# Designing a nanobody against the molybdopterin synthase sulfur carrier subunit

The target is the molybdopterin synthase sulfur carrier subunit from Candidatus Hadarchaeia.

Target sequence: MPKVKVKYYLTFKEITGKREEEIDLNGEGTVDELLKLLIKKYGKRFESSILDENKQLSPYIRILVNEKETDTKAKLGENDVVYILFPPSGGNEVR

Starting nanobody, numbered sequentially rather than by an antibody scheme: QVQLQESGGGLVQAGGSLRLSCAASGNTSRLYIMGWYRQAPGKEREFVAAIDIFGGTDYADSVKGRFTISRDNAKNTVYLQMNSLKPEDTAVYYCASGTGTYWGQGTQVTVSS

The predicted pose of the binder on its target:
């Protein structure tokens, strides 16, 4: 089962309290499975930051795996490094 | 492949300033996040600052208000302006890509009292 490193930036650093952590993936080892594990670990604040009102990945979220933008179907391998990007301007404060 | 080259390190007195540069070459279109890290002798490498392609920045608490990260995407260069330097800022400073795939060789910064 692959161990991956997840790095957190800005909003996600605030939610998780960490700049990075290692996650052991179970099962198929996809980005989608990683996101589900993180939602379970960090709860609704994390979920609402990455999913839209229809529970789909927000179009403002970028997923990087080893510097390459990917989608949620991508498989993760041992020692892959994953970054979740949320643009500061695209993460506008709700008025 | 991306190559990162740091420059601008040196010896400076406490209270002084230095500006580090990190020039990126190669396939640089994938550098969504760039950052600076530092490592003092006998210590683990630590985060200093990061900047994304949207201009969003993050700083370690120990440097906030004294250091400013910026980028010039036309030149594929990231800068670290270091003001009000302290002896505890002494370290080798590394430029790195956000996921840590690419690292520079490091530039020494020594702050004397």
């Amino acid at each position: 089962m692959p161990k991956v490193k997840v790095k957190y930036y800005l909003t996600f650093k605030e939610i998780t309290g960490k700049r990075e952590e290692e996650i052991d993936l179970n099962g198929e080892g996809t980005v989608d499975e990683l996101l589900k594990l993180l939602i379970k670990k960090y709860g609704k604040r994390f979920e609402s930051s990455i999913l839209d009102e229809n529970k789909q990945l927000s179009p403002y979220i970028r997923i990087l795996v080893n510097e390459k933008e990917t989608d949620t179907k991508a498989k993760l391998g041992e020692n892959d490094v994953v970054y979740i990007l949320f643009p500061p301007s695209g993460g506008n404060e709700v008025r | 492949q991306v190559q990162l080259q740091e420059s601008g390190g040196g010896l400076v007195q406490a209270g002084g300033s230095l500006r580090l540069s990190c020039a990126a070459s190669g396939n640089t279109s994938r550098l969504y996040i760039m950052g600076w890290y530092r490592q003092a002798p006998g210590k683990e490498r630590e985060f200093v600052a990061a900047i994304d392609i949207f201009g969003g920045t993050d700083y370690a608490d120990s440097v906030k208000g004294r250091f400013t990260i910026s980028r010039d995407n036309a030149k594929n260069t990231v800068y670290l302006q270091m003001n009000s330097l302290k002896p505890e800022d002494t370290a080798v400073y590394y430029c790195a890509s956000g996921t840590g795939t690419y690292w520079g060789q490091g530039t020494q910064v020594t702050v004397s009292s």

All structures and binding outcomes described here come from computation, and none has been measured.

## The CDR1 and CDR2 surface

What happens when the binder takes Y32S in CDR1 together with F54P in CDR2?

Prediction: Predicted binding is much weaker than for the starting design, which remains the current lead. Binder Y32 lies against target L64 and L85 and hydrogen-bonds to E69, while binder F54 rests on target P87 and P88. The candidate cannot be placed reliably on the target. Losing two aromatic rings probably removes useful packing, but the effects of the two mutations cannot be separated.

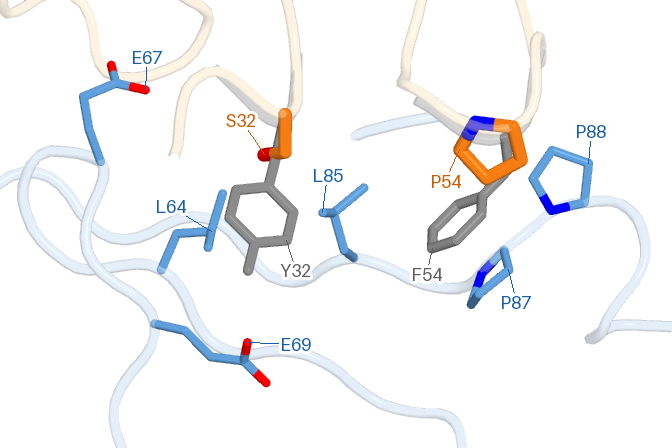
Y32S and F54P, laid onto the earlier pose, with old side chains in gray, new ones in orange and target residues, including L64, E69, L85, P87 and P88, in blue. These views use one predicted model apiece and draw its polar contacts as dashes; the text goes by what most predictions agree on, which may be fewer bonds.

How does the binder fare with D52Y in CDR2?

Prediction: Predicted affinity decreases sharply, and the mutation is dropped. Binder D52 touches target Y9 and makes a backbone hydrogen bond to it. With tyrosine, no dependable binding arrangement emerges, perhaps because the ring needs more room than this site offers.

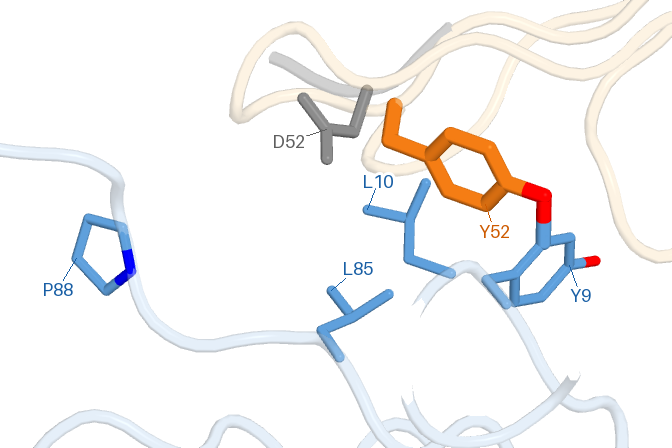
D52Y with target Y9, L10, L85 and P88.

What does D58V, farther along CDR2, do?

Prediction: This candidate is a much poorer predicted binder, so D58 stays. The aspartate forms salt bridges with target K13 and R19 and packs against Y9 and K13. The candidate's own contacts are uncertain, but valine has no charge to offer either basic residue, which is a likely cause.

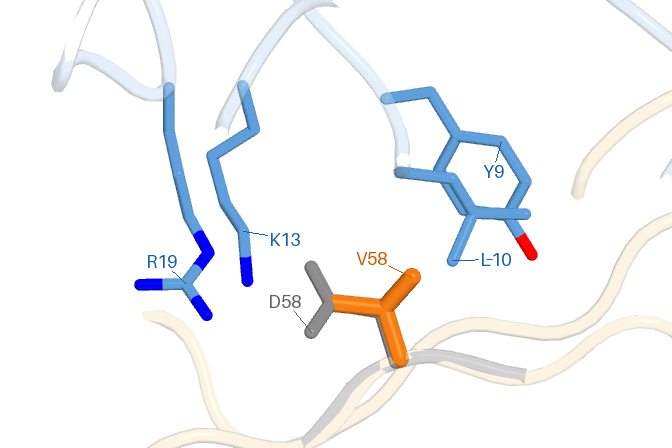
D58V, laid onto the earlier pose, with target Y9, K13 and R19.

How does I33Q in CDR1 compare with the current lead?

Prediction: It underperforms in silico and is set aside. Binder I33 sits against Y83 and L85 on a target strand. With glutamine, the nanobody adopts a different pose, and this side chain meets target L10 instead. A polar amide seems less suited to the largely nonpolar patch that isoleucine covers.

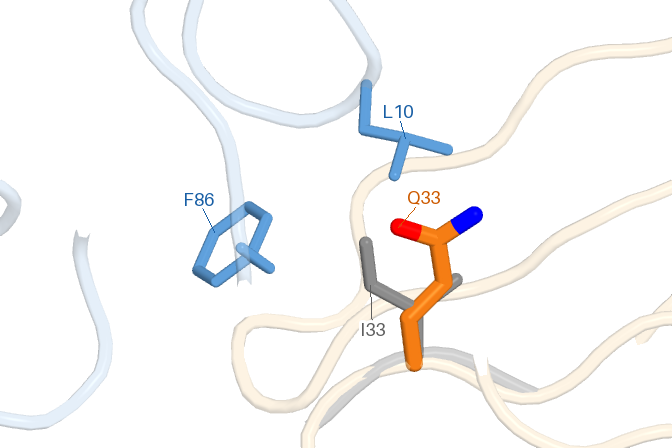
I33Q, with the old binder laid onto the new pose, beside target L10 and F86.

What follows from adding a side chain in CDR2 through G56I?

Prediction: Predicted affinity is lower, and glycine is retained. Binder G56 makes a backbone hydrogen bond to target Y9. Isoleucine trades that bond for packing against target Y9, L10 and P88, and binder R71 gains contact with target V94. The added packing apparently fails to repay the loss of the bond or of glycine's backbone freedom.

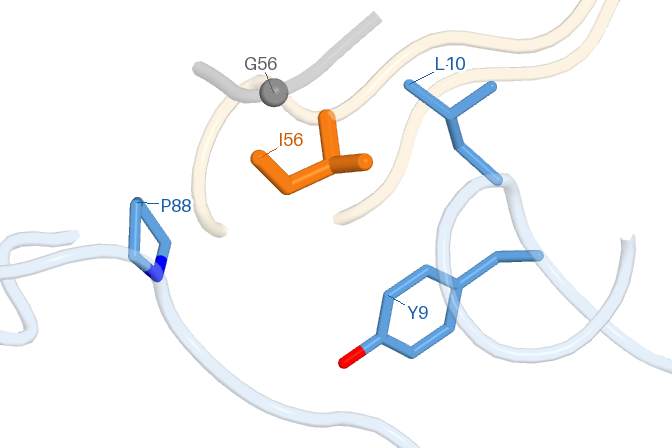
G56I with target Y9, L10 and P88.

What if CDR1 receives an aromatic ring through I33F?

Prediction: Predicted binding is far weaker, leaving the current lead unchanged. Isoleucine's packing on target Y83 and L85 gives way to a complex with no trustworthy pose. Phenylalanine is also hydrophobic, so size and shape probably matter here as well as polarity.

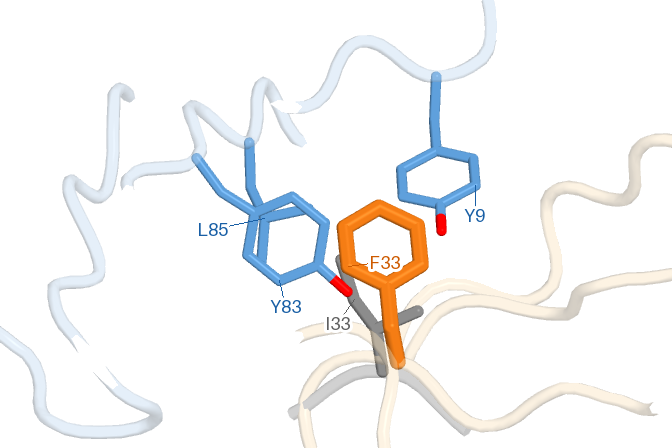
I33F with target Y9, Y83 and L85.

## CDR2 and the CDR3 backbone

How do F54Y in CDR2 and G98V in CDR3 perform together?

Prediction: The candidate is a poorer predicted binder, and neither mutation is kept. In the current lead, F54 contacts target P87 and P88, and the G98 backbone hydrogen-bonds to target K7. The candidate's placement is too uncertain to assign new contacts. The added hydroxyl, the branched valine or both could be responsible.

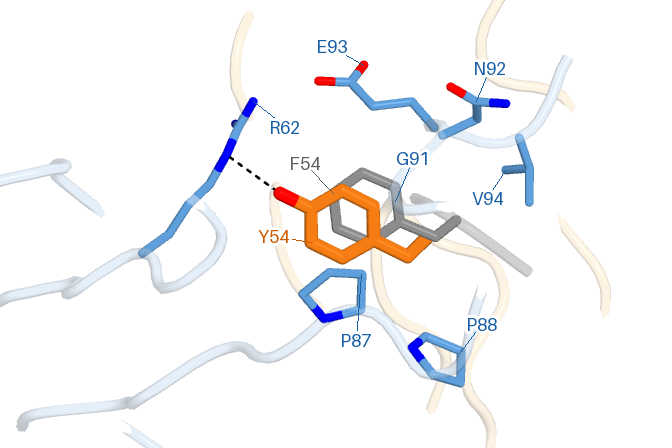
F54Y with target R62, P87, P88 and G91 through V94.

What comes of D58Y in CDR2?

Prediction: The candidate underperforms by a wide margin in silico and is discarded. Binder D58 pairs with target K13 and R19, while the tyrosine candidate has no well-defined position on the target. Tyrosine and valine differ greatly in shape but are both uncharged, which suggests that this site needs an acid.

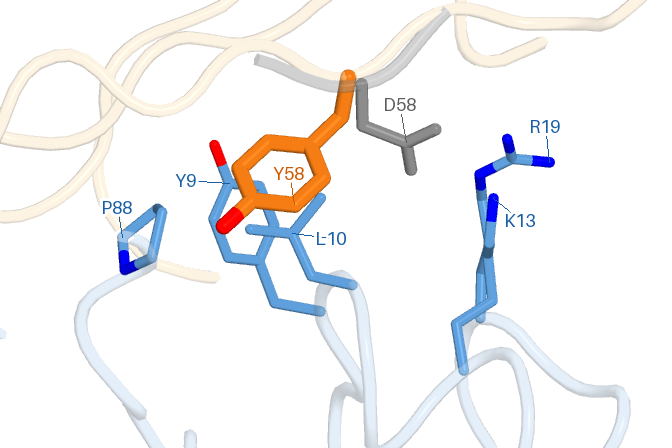
D58Y, laid onto the earlier pose, with target Y9, K13 and R19.

What is the effect of G98H in CDR3?

Prediction: Predicted affinity is far lower, so G98 remains. Glycine brings the CDR3 backbone within hydrogen-bonding reach of target K7, whereas the histidine candidate finds no convincing fit. A side chain here may obstruct that close approach, an interpretation also consistent with the candidate carrying G98V.

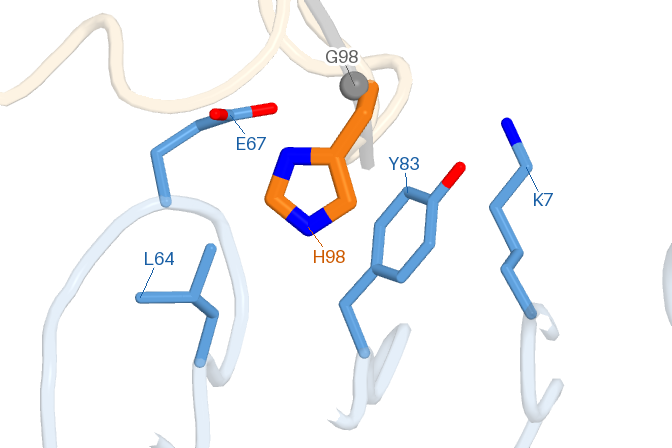
G98H, laid onto the earlier pose, with target K7, L64, E67 and Y83.

How does the neighboring CDR3 mutation, T99G, fare?

Prediction: Predicted binding is stronger, and this candidate becomes the current lead. Binder T99 lies against target N66, E67, V81 and Y83 and hydrogen-bonds to E67 through both side chain and backbone. Glycine keeps only the backbone bond.

The surrounding contacts also shift. Binder I33 now touches target Y9, binder F54 reaches target L85, and the binder G98 backbone bonds to target Y9, while binder D52 and G56 lose their contacts with that tyrosine. Removing the side chain may let the loops settle more favorably, so even a residue with many contacts can be worth replacing.

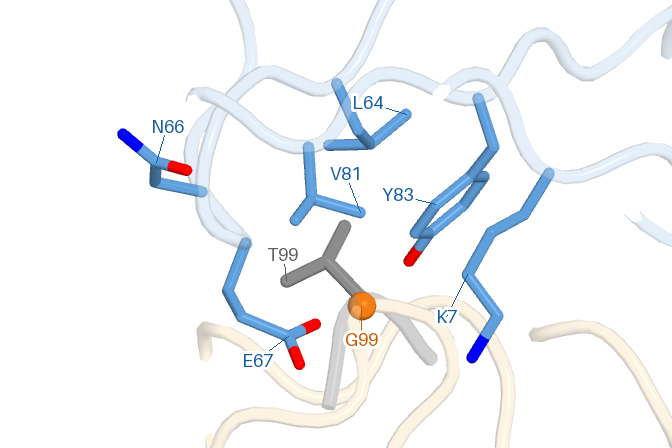
T99G with target K7, N66, E67, V81 and Y83.

## CDR1 and its surroundings

With G99 in place, what does T28S in CDR1 do?

Prediction: Predicted affinity increases, and the mutation is carried forward. Neither threonine nor serine makes a lasting contact with the target, so local contacts do not explain the result. Elsewhere, binder R30 gains a salt bridge with target E93, binder Y32 packs against target E69, and binder R71 meets target V94. An indirect effect on loop shape or pose is plausible.

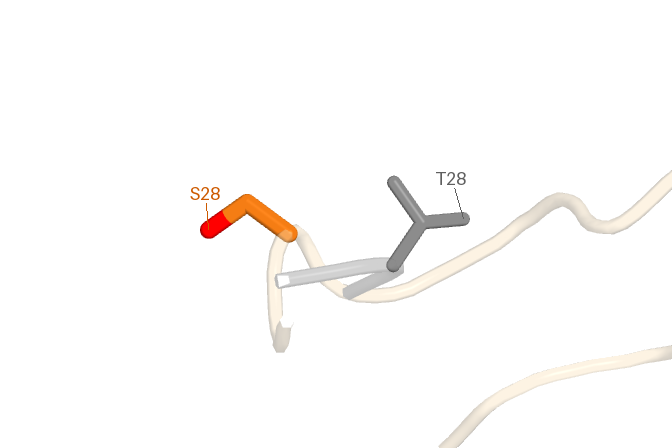
T28S, with the old binder laid onto the new pose and no target residue near enough to draw.

How does the larger ring of Y32W compare in CDR1?

Prediction: Predicted affinity is about the same, and the current lead keeps Y32. Tyrosine rests on target R62, L64, E69 and L85 and hydrogen-bonds to E69. Tryptophan preserves the packing and extends it to target Y83 but lacks the hydrogen bond. The gain and loss may balance, or both may matter little.

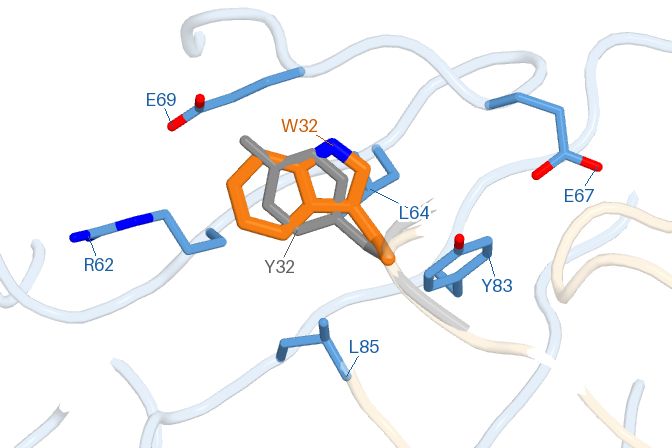
Y32W with target R62, L64, E69, Y83 and L85.

What about an aliphatic side chain there, in Y32L?

Prediction: This candidate is a comparable predicted binder and is not adopted. Leucine keeps contact with target L64 and L85 while giving up R62 and E69. Covering those two target leucines appears to be this position's main job, with neither a ring nor the hydrogen bond essential.

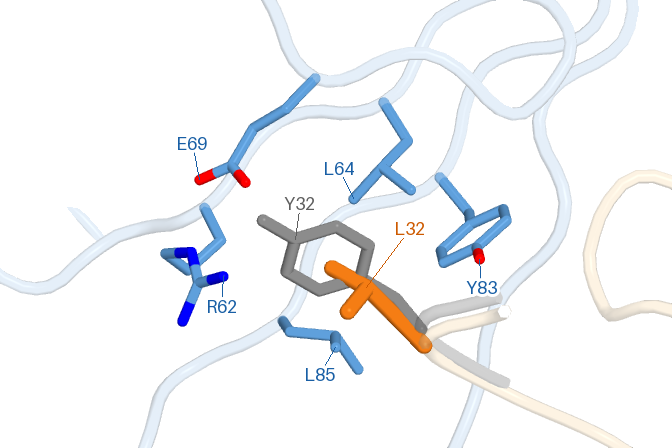
Y32L with target R62, L64, E69, Y83 and L85.

## Contacts across the three loops

What happens when CDR3 takes G99V and G100S together?

Prediction: Predicted affinity decreases steeply, and both glycines stay. In the current lead, each makes a backbone hydrogen bond to target E67. Binder V99 instead bonds through its backbone to target K7 and packs against K7, V81 and Y83, while binder S100 only grazes target K7.

The backbone bonds from binder G98 to target K7 and from binder T101 to target E67 also disappear, as does binder D52's contact with target L10. A salt bridge gained between binder D58 and target K13 does not compensate. The pair probably pulls the CDR3 backbone away from target E67, though neither mutation is tested alone.

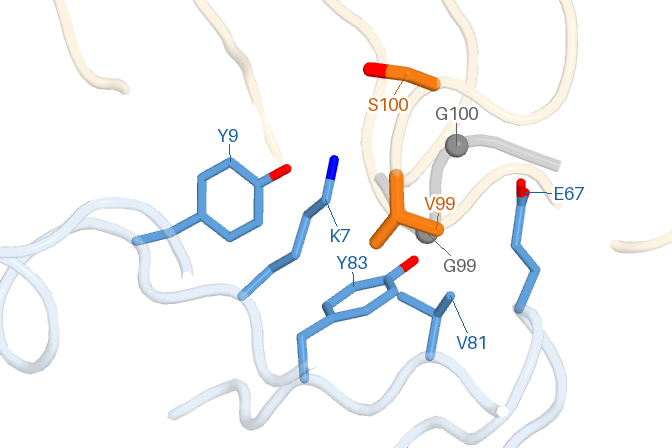
G99V and G100S with target K7, Y9, E67, V81 and Y83.

How does Y32M in CDR1 perform alongside G55I in CDR2?

Prediction: Predicted binding is much weaker, and neither mutation is retained. Methionine keeps tyrosine's contacts with target L64 and L85 but not those with R62 and E69. Binder G55 lightly brushes target V94, whereas isoleucine makes no consistent contact. Target V94 also loses its backbone hydrogen bond with binder I53 and its packing with binder R71, and binder D52 leaves target L10.

Methionine makes the same contacts as the tolerated leucine, so G55I may be distorting CDR2. No candidate isolates it, however.

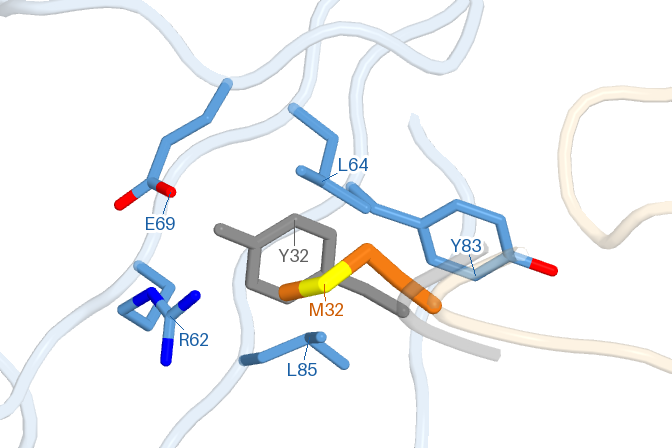
Y32M with target R62, L64, E69, Y83 and L85.

What results from combining I33V in CDR1 with D58E in CDR2?

Prediction: The candidate outperforms the current lead in silico and replaces it. Valine preserves isoleucine's packing against target Y9, Y83 and L85, although a backbone hydrogen bond to Y83 is lost. Glutamate keeps the salt bridge with target R19, adds packing against L10 and K13, and hydrogen-bonds to the L10 backbone. The longer acid may reach this site more comfortably, but the benefit can be assigned only to the pair.

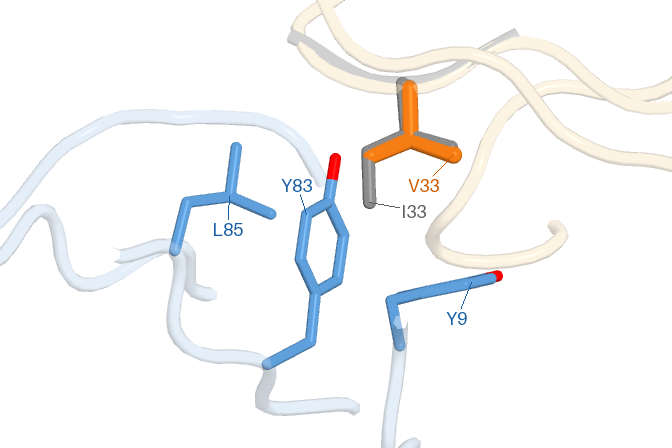
I33V with target Y9, Y83 and L85.

What does exchanging one basic residue for another in CDR1, through R30K, do?

Prediction: Predicted binding is essentially unchanged, so R30 stays. Arginine and lysine each form a salt bridge with target E93, suggesting that either positive side chain serves here.

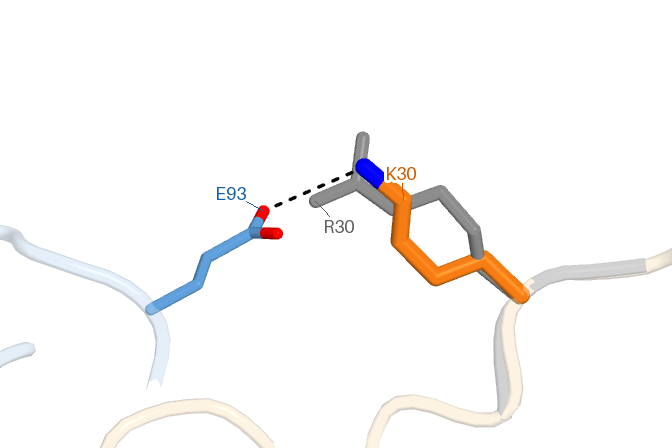
R30K with target E93.

## The whole interface

The best design carries T28S, I33V, D58E and T99G. It is a far better predicted binder than the starting nanobody, and its interface is modelled with confidence.

Final sequence: QVQLQESGGGLVQAGGSLRLSCAASGNSSRLYVMGWYRQAPGKEREFVAAIDIFGGTEYADSVKGRFTISRDNAKNTVYLQMNSLKPEDTAVYYCASGGGTYWGQGTQVTVSS

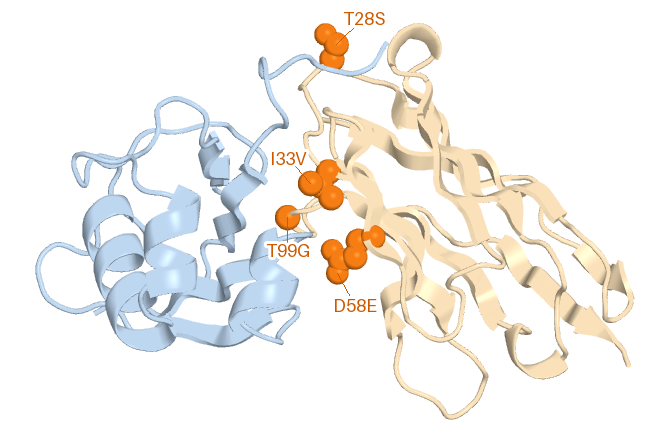
The final complex, with the target in pale blue, the binder in pale orange and the side chains that differ from the start as orange spheres.

Over the target's strands, the predictions favor hydrophobic side chains of suitable size. Binder position 32 covers target L64 and L85 and accepts tyrosine, tryptophan or leucine. Position 33, against target Y9, Y83 and L85, is more selective, suiting valine or isoleucine rather than glutamine or phenylalanine.

The predictions also favor complementary charges: an acid at binder position 58 facing target R19 and K13, and arginine or lysine at position 30 facing target E93. In CDR3 they favor glycines at positions 98 to 100, which let the backbone hydrogen-bond to target K7, Y9 and E67. In CDR2, the best design keeps binder F54 against target L85, P87 and P88, and the binder I53 backbone paired with target V94.

On this computed evidence, the binder changes to avoid are removing the charge at position 58, adding bulk at positions 52, 56 or 98, and stripping the rings from positions 32 and 54 together. Replacing glycine at positions 55, 99 or 100 also looks unfavorable, although those replacements are tested only in paired mutations.